The target is a PLAT domain-containing protein from Trichinellida, and the sequence here may be just one domain of it. The binding site runs along a beta strand that pairs with the binder's backbone, and takes in a neighbouring loop and the target's C-terminal tail.

Target sequence: MLTDYLITVKTGDQLGAGTDSNVYLKIIGDDFESEEWQLKNSKHHRNKFERGRTDQFVFAQRKCCGKLRRISVRHDNSGICSSWYLEYVEVSDITLQTTFRFPCHRWIGSGLFHILPNWVTLTCTEETIGPTKIDQSI

Starting minibinder, 65 residues: MSFEELEEKSRLKAVERDGELYVIYEPFEGVDKTEFLAVIIELARKSPDGQAPVIRKEEYERRYQ

Structure prediction before any mutation:
């Protein structure tokens, strides 16, 4: 069973919230745990995830994980600005027309005022049934 | 409706940059969101690994130009 996923990532508005590191996502559902997917914006180390922005990615023809329970998000501490403040991730299973929300609201990786792991595991807190939406705002 | 027709009506396009396929869209009104999403998915399938960032045209230009 295959589906298409839309991944939506919101970076915090705080100074320094963005990252130039490579970011990877794994999704974990009742039926299957995916491999890691790199959330690529550019092959260069610029503007991978900017403060205050929403970034979206389609992953087509992926094995369906069923009802999503958790995700794992990490970065590789590469680049100049590696620490990252992640607000949330949403994963939309397009075939199921279901969007799963994974809040974070914390720093990932080490920065000037914190020493933290460069990964987190996030739990789904909300499931919204309905047509998948693309963010049309700036 | 054909892929090409949806691409034209939705103001979507695929742009390759450094071996990565980006799906770029403009703000729009009156386009069926289900058809719009279907075009985005078909464009992403053209990528060798079946994935693509989806980004608004203005933001793409700010970031990469």
């Amino acid at each position: 069973m295959l589906t298409d996923y839309l991944i939506t990532v919101k970076t915090g508005d705080q100074l320094g919230a963005g990252t130039d590191s490579n970011v990877y996502l794994k999704i974990i559902g009742d039926d299957f745990e995916s491999e890691e997917w790199q959330l690529k914006n550019s092959k260069h180390h610029r503007n991978k995830f900017e403060r205050g922005r929403t970034d979206q990615f389609v992953f087509a023809q992926r094995k369906c994980c069923g009802k999503l329970r958790r995700i794992s998000v990490r970065h590789d501490n590469s680049g100049i600005c590696s620490s990252w403040y992640l607000e949330y991730v949403e994963v939309s299973d397009i075939t199921l027309q279901t969007t799963f929300r994974f809040p974070c609201h914390r720093w990932i990786g080490s920065g000037l005022f914190h020493i933290l792991p460069n990964w987190v595991t996030l739990t789904c807190t909300e499931e919204t049934i309905g047509p998948t939406k693309i963010d049309q705002s700036i | 409706m054909s892929f090409e027709e949806l691409e034209e009506k939705s103001r979507l396009k695929a742009v390759e940059r450094d071996g990565e396929l980006y799906v770029i869209y403009e703000p729009f009104e009156g386009v069926d969101k289900t058809e719009f999403l279907a075009v985005i998915i078909e464009l992403a399938r053209k990528s060798p690994d079946g994935q693509a960032p989806v980004i608004r045209k203005e933001e793409y230009e700010r970031r990469y130009q």

All structures and binding effects here are computed, with nothing measured. Each round makes replacements in the best design so far, called the template.

## Round 1: positions 22 and 40

Replacing Y with Q at position 22 and I with T at position 40 gives a large predicted loss. In the binder's second strand, Y22 hydrogen bonds to the backbone of target N41 and S42, while I40 in its second helix rests against target I134. Both become smaller and more polar, but the variant cannot be placed reliably and neither change can be singled out.

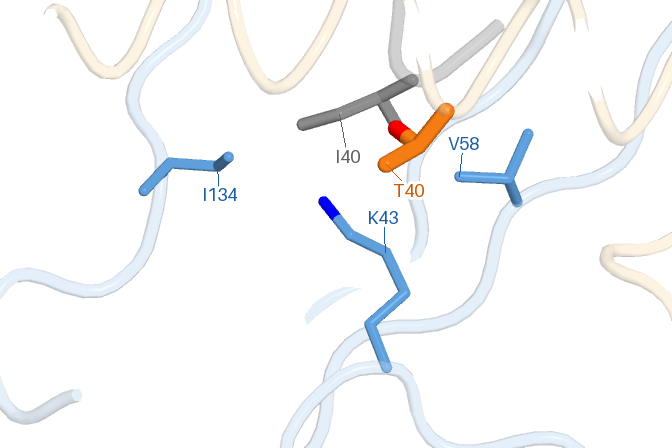
I to T at position 40, with the old side chain gray, the new one orange, and target K43, V58 and I134 blue. The close-ups each come from a single predicted structure, whose polar contacts are dashed; the text counts only contacts that most of the models share.

## Round 2: position 63

R to M at position 63 is expected to hurt. This third-helix arginine forms a salt bridge with target D55 and contacts target N47. Neutral methionine cannot keep the bridge, a plausible cause, though its own contacts are uncertain.

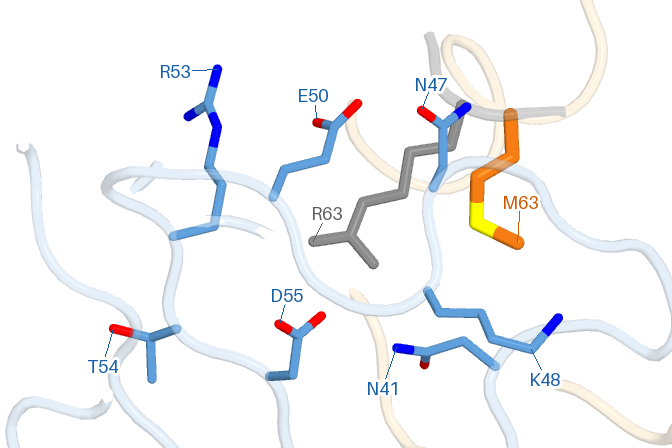
R to M at position 63, overlaid on the template's pose near target N47, R53 and D55.

## Round 3: position 53

P to S at position 53 leaves predicted binding about level, so the template stays. Both residues touch target F57 from the binder's third strand. Serine adds a hydrogen bond to the backbone of target K40, perhaps offset by packing lost elsewhere.

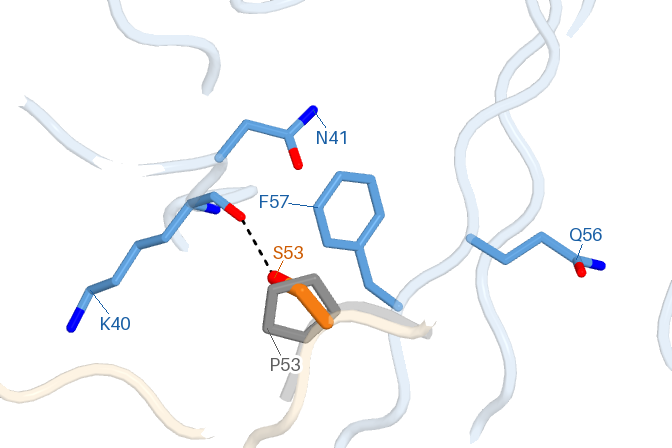
P to S at position 53, beside target K40, N41 and F57.

## Round 4: position 52

With A to L at position 52, the design is expected to be a weaker binder. Binder A52, in the third strand, pairs backbone to backbone with target V58. Leucine may crowd that pairing, although no dependable model shows how it sits.

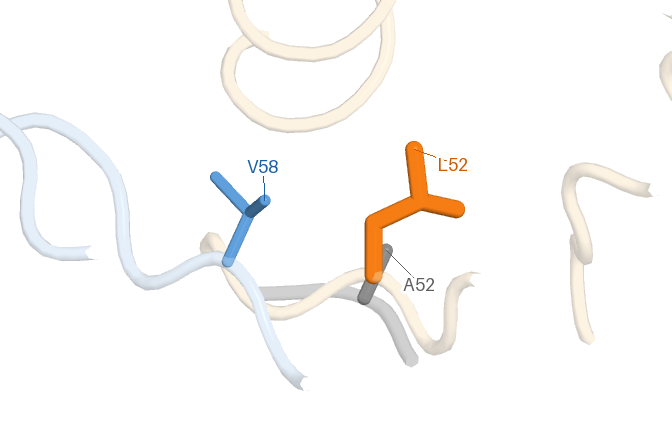
A to L at position 52, next to target V58.

## Round 5: position 41

I to Y at position 41 is expected to hurt badly. The isoleucine, on the second helix, nestles against target D4 and I94. The variant's placement is unresolved, but a long aromatic side chain may not fit this space.

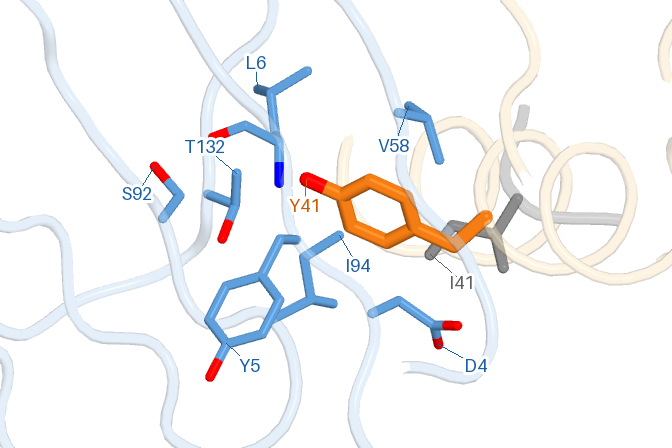
I to Y at position 41, overlaid on the template's pose near target D4, V58 and I94.

## Round 6: position 53

P to L at position 53 brings a predicted gain, and the variant becomes the template. Leucine keeps the contact with target F57 and also reaches target N41, which binder Y22 gives up. Since serine made little difference, leucine's larger nonpolar surface probably matters more than removing proline.

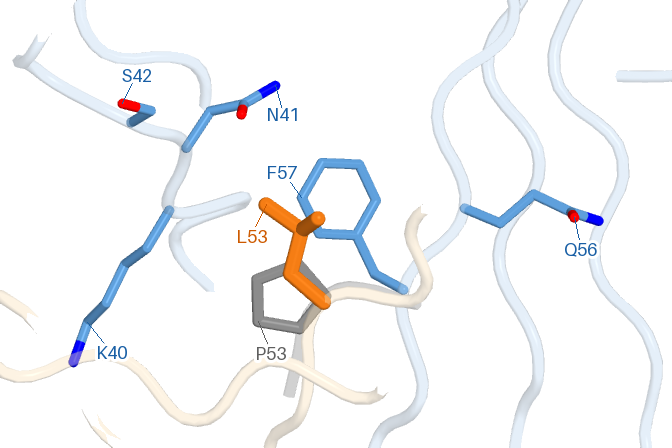
P to L at position 53, with target N41 and F57.

## Round 7: positions 56 and 62

Together, R to S at position 56 and R to K at position 62 produce a predicted loss. In the third strand, serine keeps the hydrogen bond to the backbone of target I138 but lacks arginine's packing there. In the third helix, lysine lies against target R46, where arginine only grazed target H45. Either replacement could be responsible.

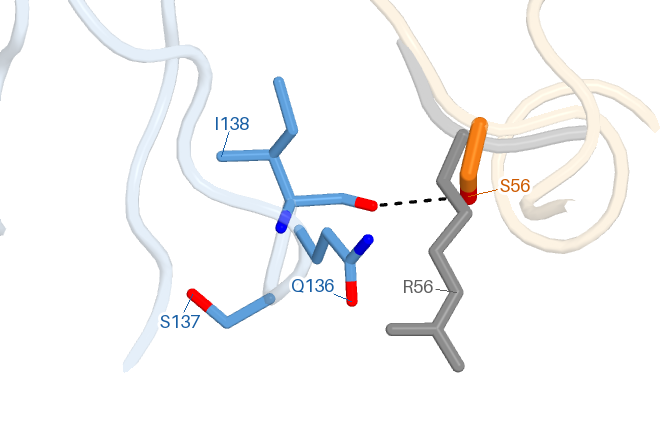
R to S at position 56, beside target Q136, S137 and I138.

## Round 8: position 36

After F to R at position 36, the design is expected to be a much stronger binder, and it takes over as the template. The second-helix phenylalanine lay against target I134 and Q136, whereas arginine just brushes Q136. Binder I41 picks up target V58, but other contacts disappear, and these shifts do not explain so large a gain.

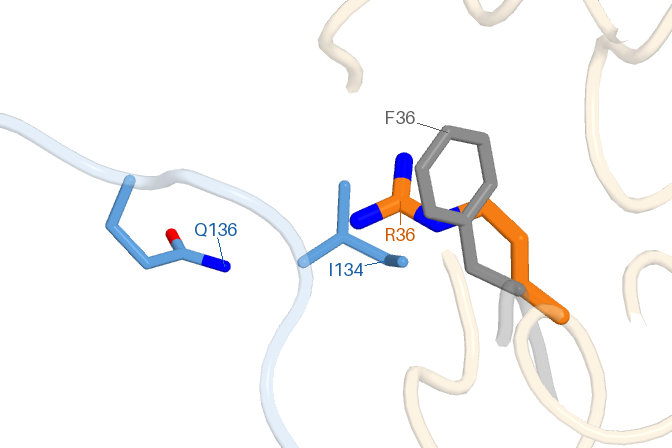
F to R at position 36, near target I134 and Q136.

## Round 9: positions 40 and 59

I to L at position 40 with E to G at position 59 gives a large predicted loss. Leucine keeps target I134 and adds target V58, but glycine drops the salt bridge to target R53, and binder L53 loses its packing. Glycine may also loosen the third helix, though its effect is not isolated.

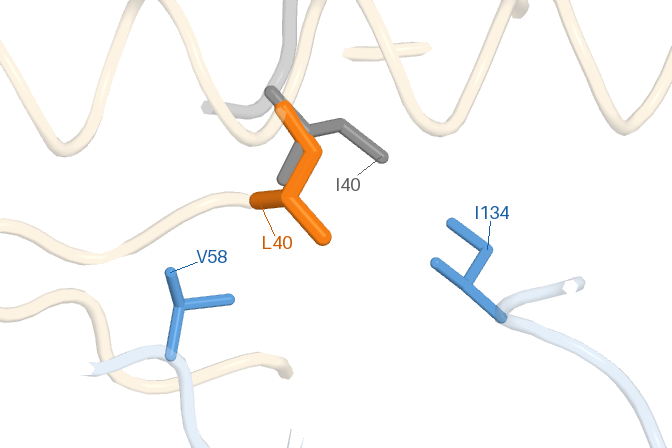
I to L at position 40, with target V58 and I134.

## Round 10: positions 20 and 44

Combining E to L at position 20 and A to W at position 44 is expected to hurt greatly. In the second strand, leucine stays against target K40 and N41 but loses a hydrogen bond to the latter's backbone. On the second helix, tryptophan extends beyond alanine's partner, target V58, to target A60 and Q61. The lost bond or crowding beside the paired strands might outweigh that extra contact.

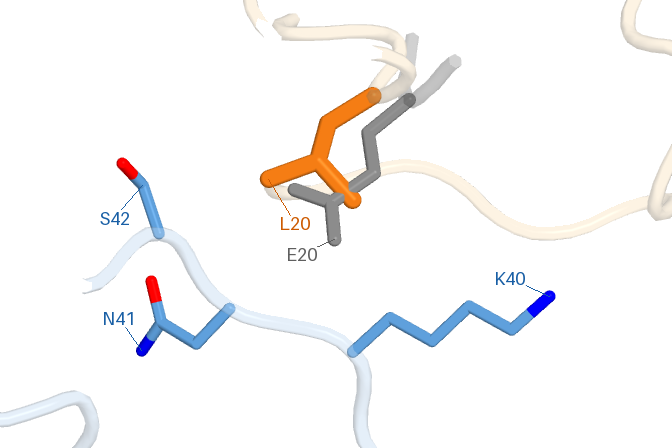
E to L at position 20, beside target K40, N41 and S42.

## Round 11: position 52

A to Y at position 52 results in a large predicted loss. The variant has no trustworthy bound arrangement, so the fate of alanine's backbone bond with target V58 is unknown. Tyrosine is bulkier than leucine and its setback is larger, suggesting that room is scarce here.

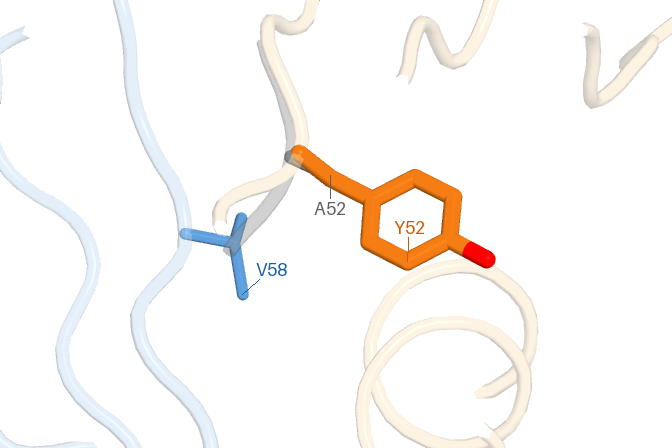
A to Y at position 52, next to target V58.

## Round 12: positions 53 and 54

With L to V at position 53 and V to H at position 54, the design is expected to be a weaker binder. Valine touches target F57 but no longer target N41, consistent with leucine's reach being useful. Histidine preserves the backbone pairing with target Q56 and the contact with target I134, though its polarity could also contribute.

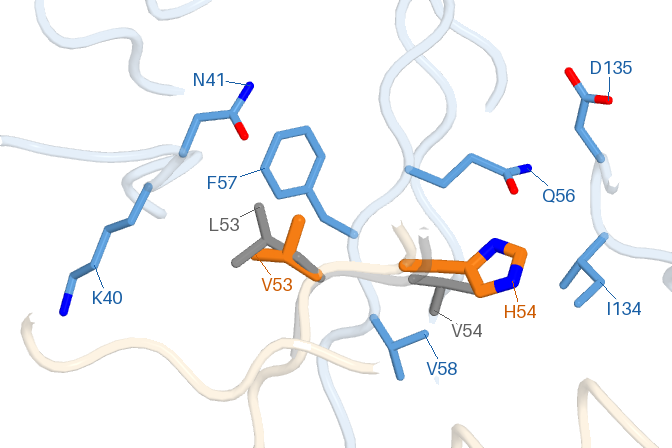
L to V at position 53 and V to H at position 54, with target N41, Q56, F57 and I134.

## Round 13: position 59

E to K at position 59 is a predicted loss. Glutamate pairs with target R53 despite lying near the negative target E50. Lysine finds a salt bridge with target D55 but puts a positive charge beside R53, apparently a poor trade.

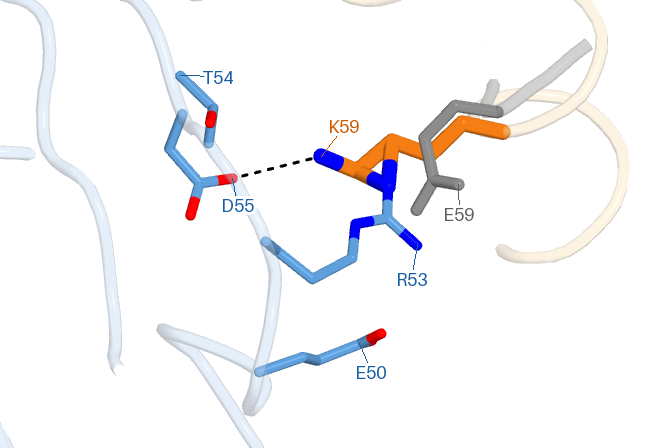
E to K at position 59, among target E50, R53 and D55.

## Round 14: position 64

Y to F at position 64 is expected to make little difference and is not kept. This third-helix ring touches target H44 either way, and a hydrogen bond to target S42 gives way to packing. The hydroxyl seems dispensable.

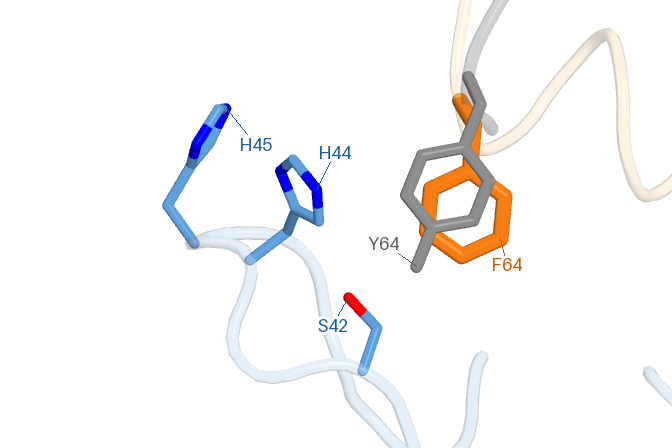
Y to F at position 64, near target S42 and H44.

## Round 15: positions 50 and 51

G to Q at position 50 and Q to M at position 51 are expected to help, and both loop replacements enter the template. Position 50 loses its backbone bond with target A60 and only skims target V58 and R62. Position 51 gives up a hydrogen bond to target Q38 but now lies against target L39 and F57 as well as K40 and F59. Methionine's flexible, nonpolar chain plausibly suits this patch, but neither replacement is tested alone.

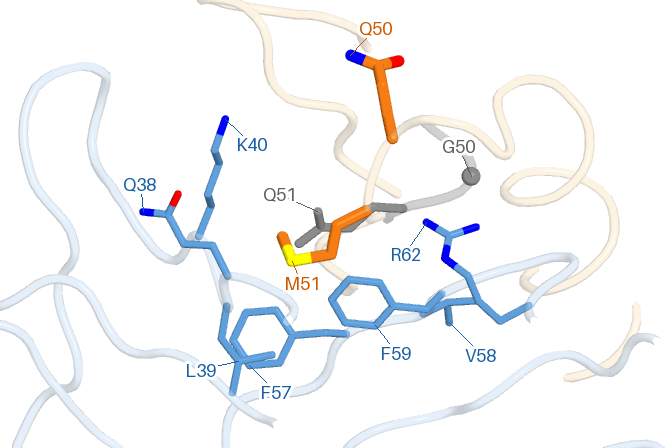
G to Q at position 50 and Q to M at position 51, with target L39, K40, F57 and F59.

## Round 16: position 48

P to L at position 48 is expected to make a much weaker binder. The loop proline sits against target A60 and Q61, with its backbone hydrogen bonded to target R62. Its rigid ring may hold the loop in shape, though the leucine variant is too uncertainly placed to confirm this.

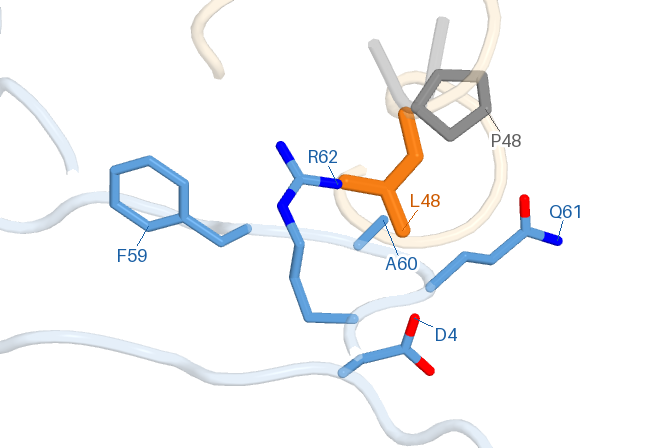
P to L at position 48, overlaid on the template's pose near target A60, Q61 and R62.

## Round 17: position 18

D to S at position 18 leaves predicted binding essentially unchanged, and the template stands. In the template, this loop aspartate makes only glancing contact with target H44. Serine has no consistent partner, so little seems to be at stake.

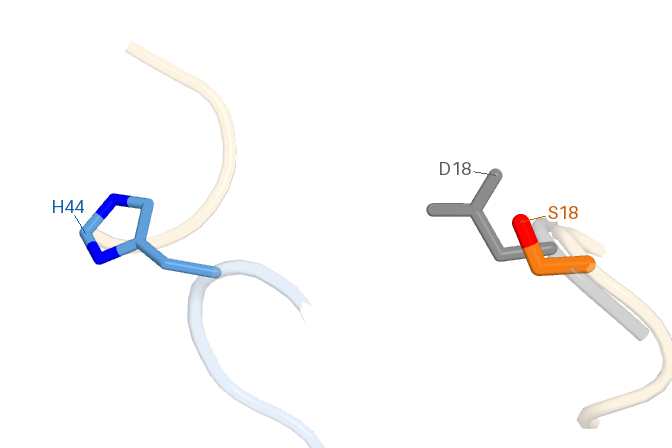
D to S at position 18, near target H44.

## What this target wants

The best design is the round 15 variant, expected to be a much stronger binder than the start. It carries F to R at position 36, G to Q at position 50, Q to M at position 51 and P to L at position 53.

Final sequence: MSFEELEEKSRLKAVERDGELYVIYEPFEGVDKTERLAVIIELARKSPDQMALVIRKEEYERRYQ

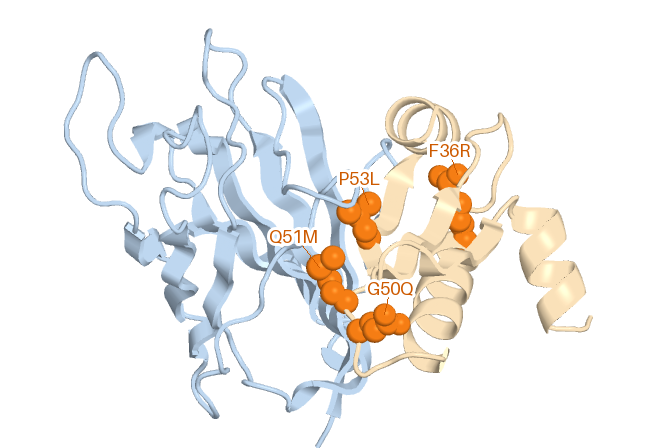
The final complex, with the target pale blue, the binder pale orange and side chains that differ from the start as orange spheres.

The predictions favor a binder strand whose A52 and V54 pair with the backbone of target V58 and Q56. Alongside it, they favor nonpolar side chains long enough to cover the patch around target F57: leucine at binder position 53 and methionine at 51, the latter tested only with Q50. Proline is preferred at binder position 48.

On the binder's helices, they favor isoleucine at 41 against target V58 and I94, glutamate at 59 opposite target R53, and arginine at 36 and 63. Binder positions 18 and 64 tolerate the replacements tried.

The predictions argue against bulk at binder position 52, tyrosine at 41 and a positive charge at 59. The paired replacements at 22 and 40, 40 and 59, 20 and 44, 56 and 62, and 53 and 54 are also disfavored, though the blame within each pair remains open.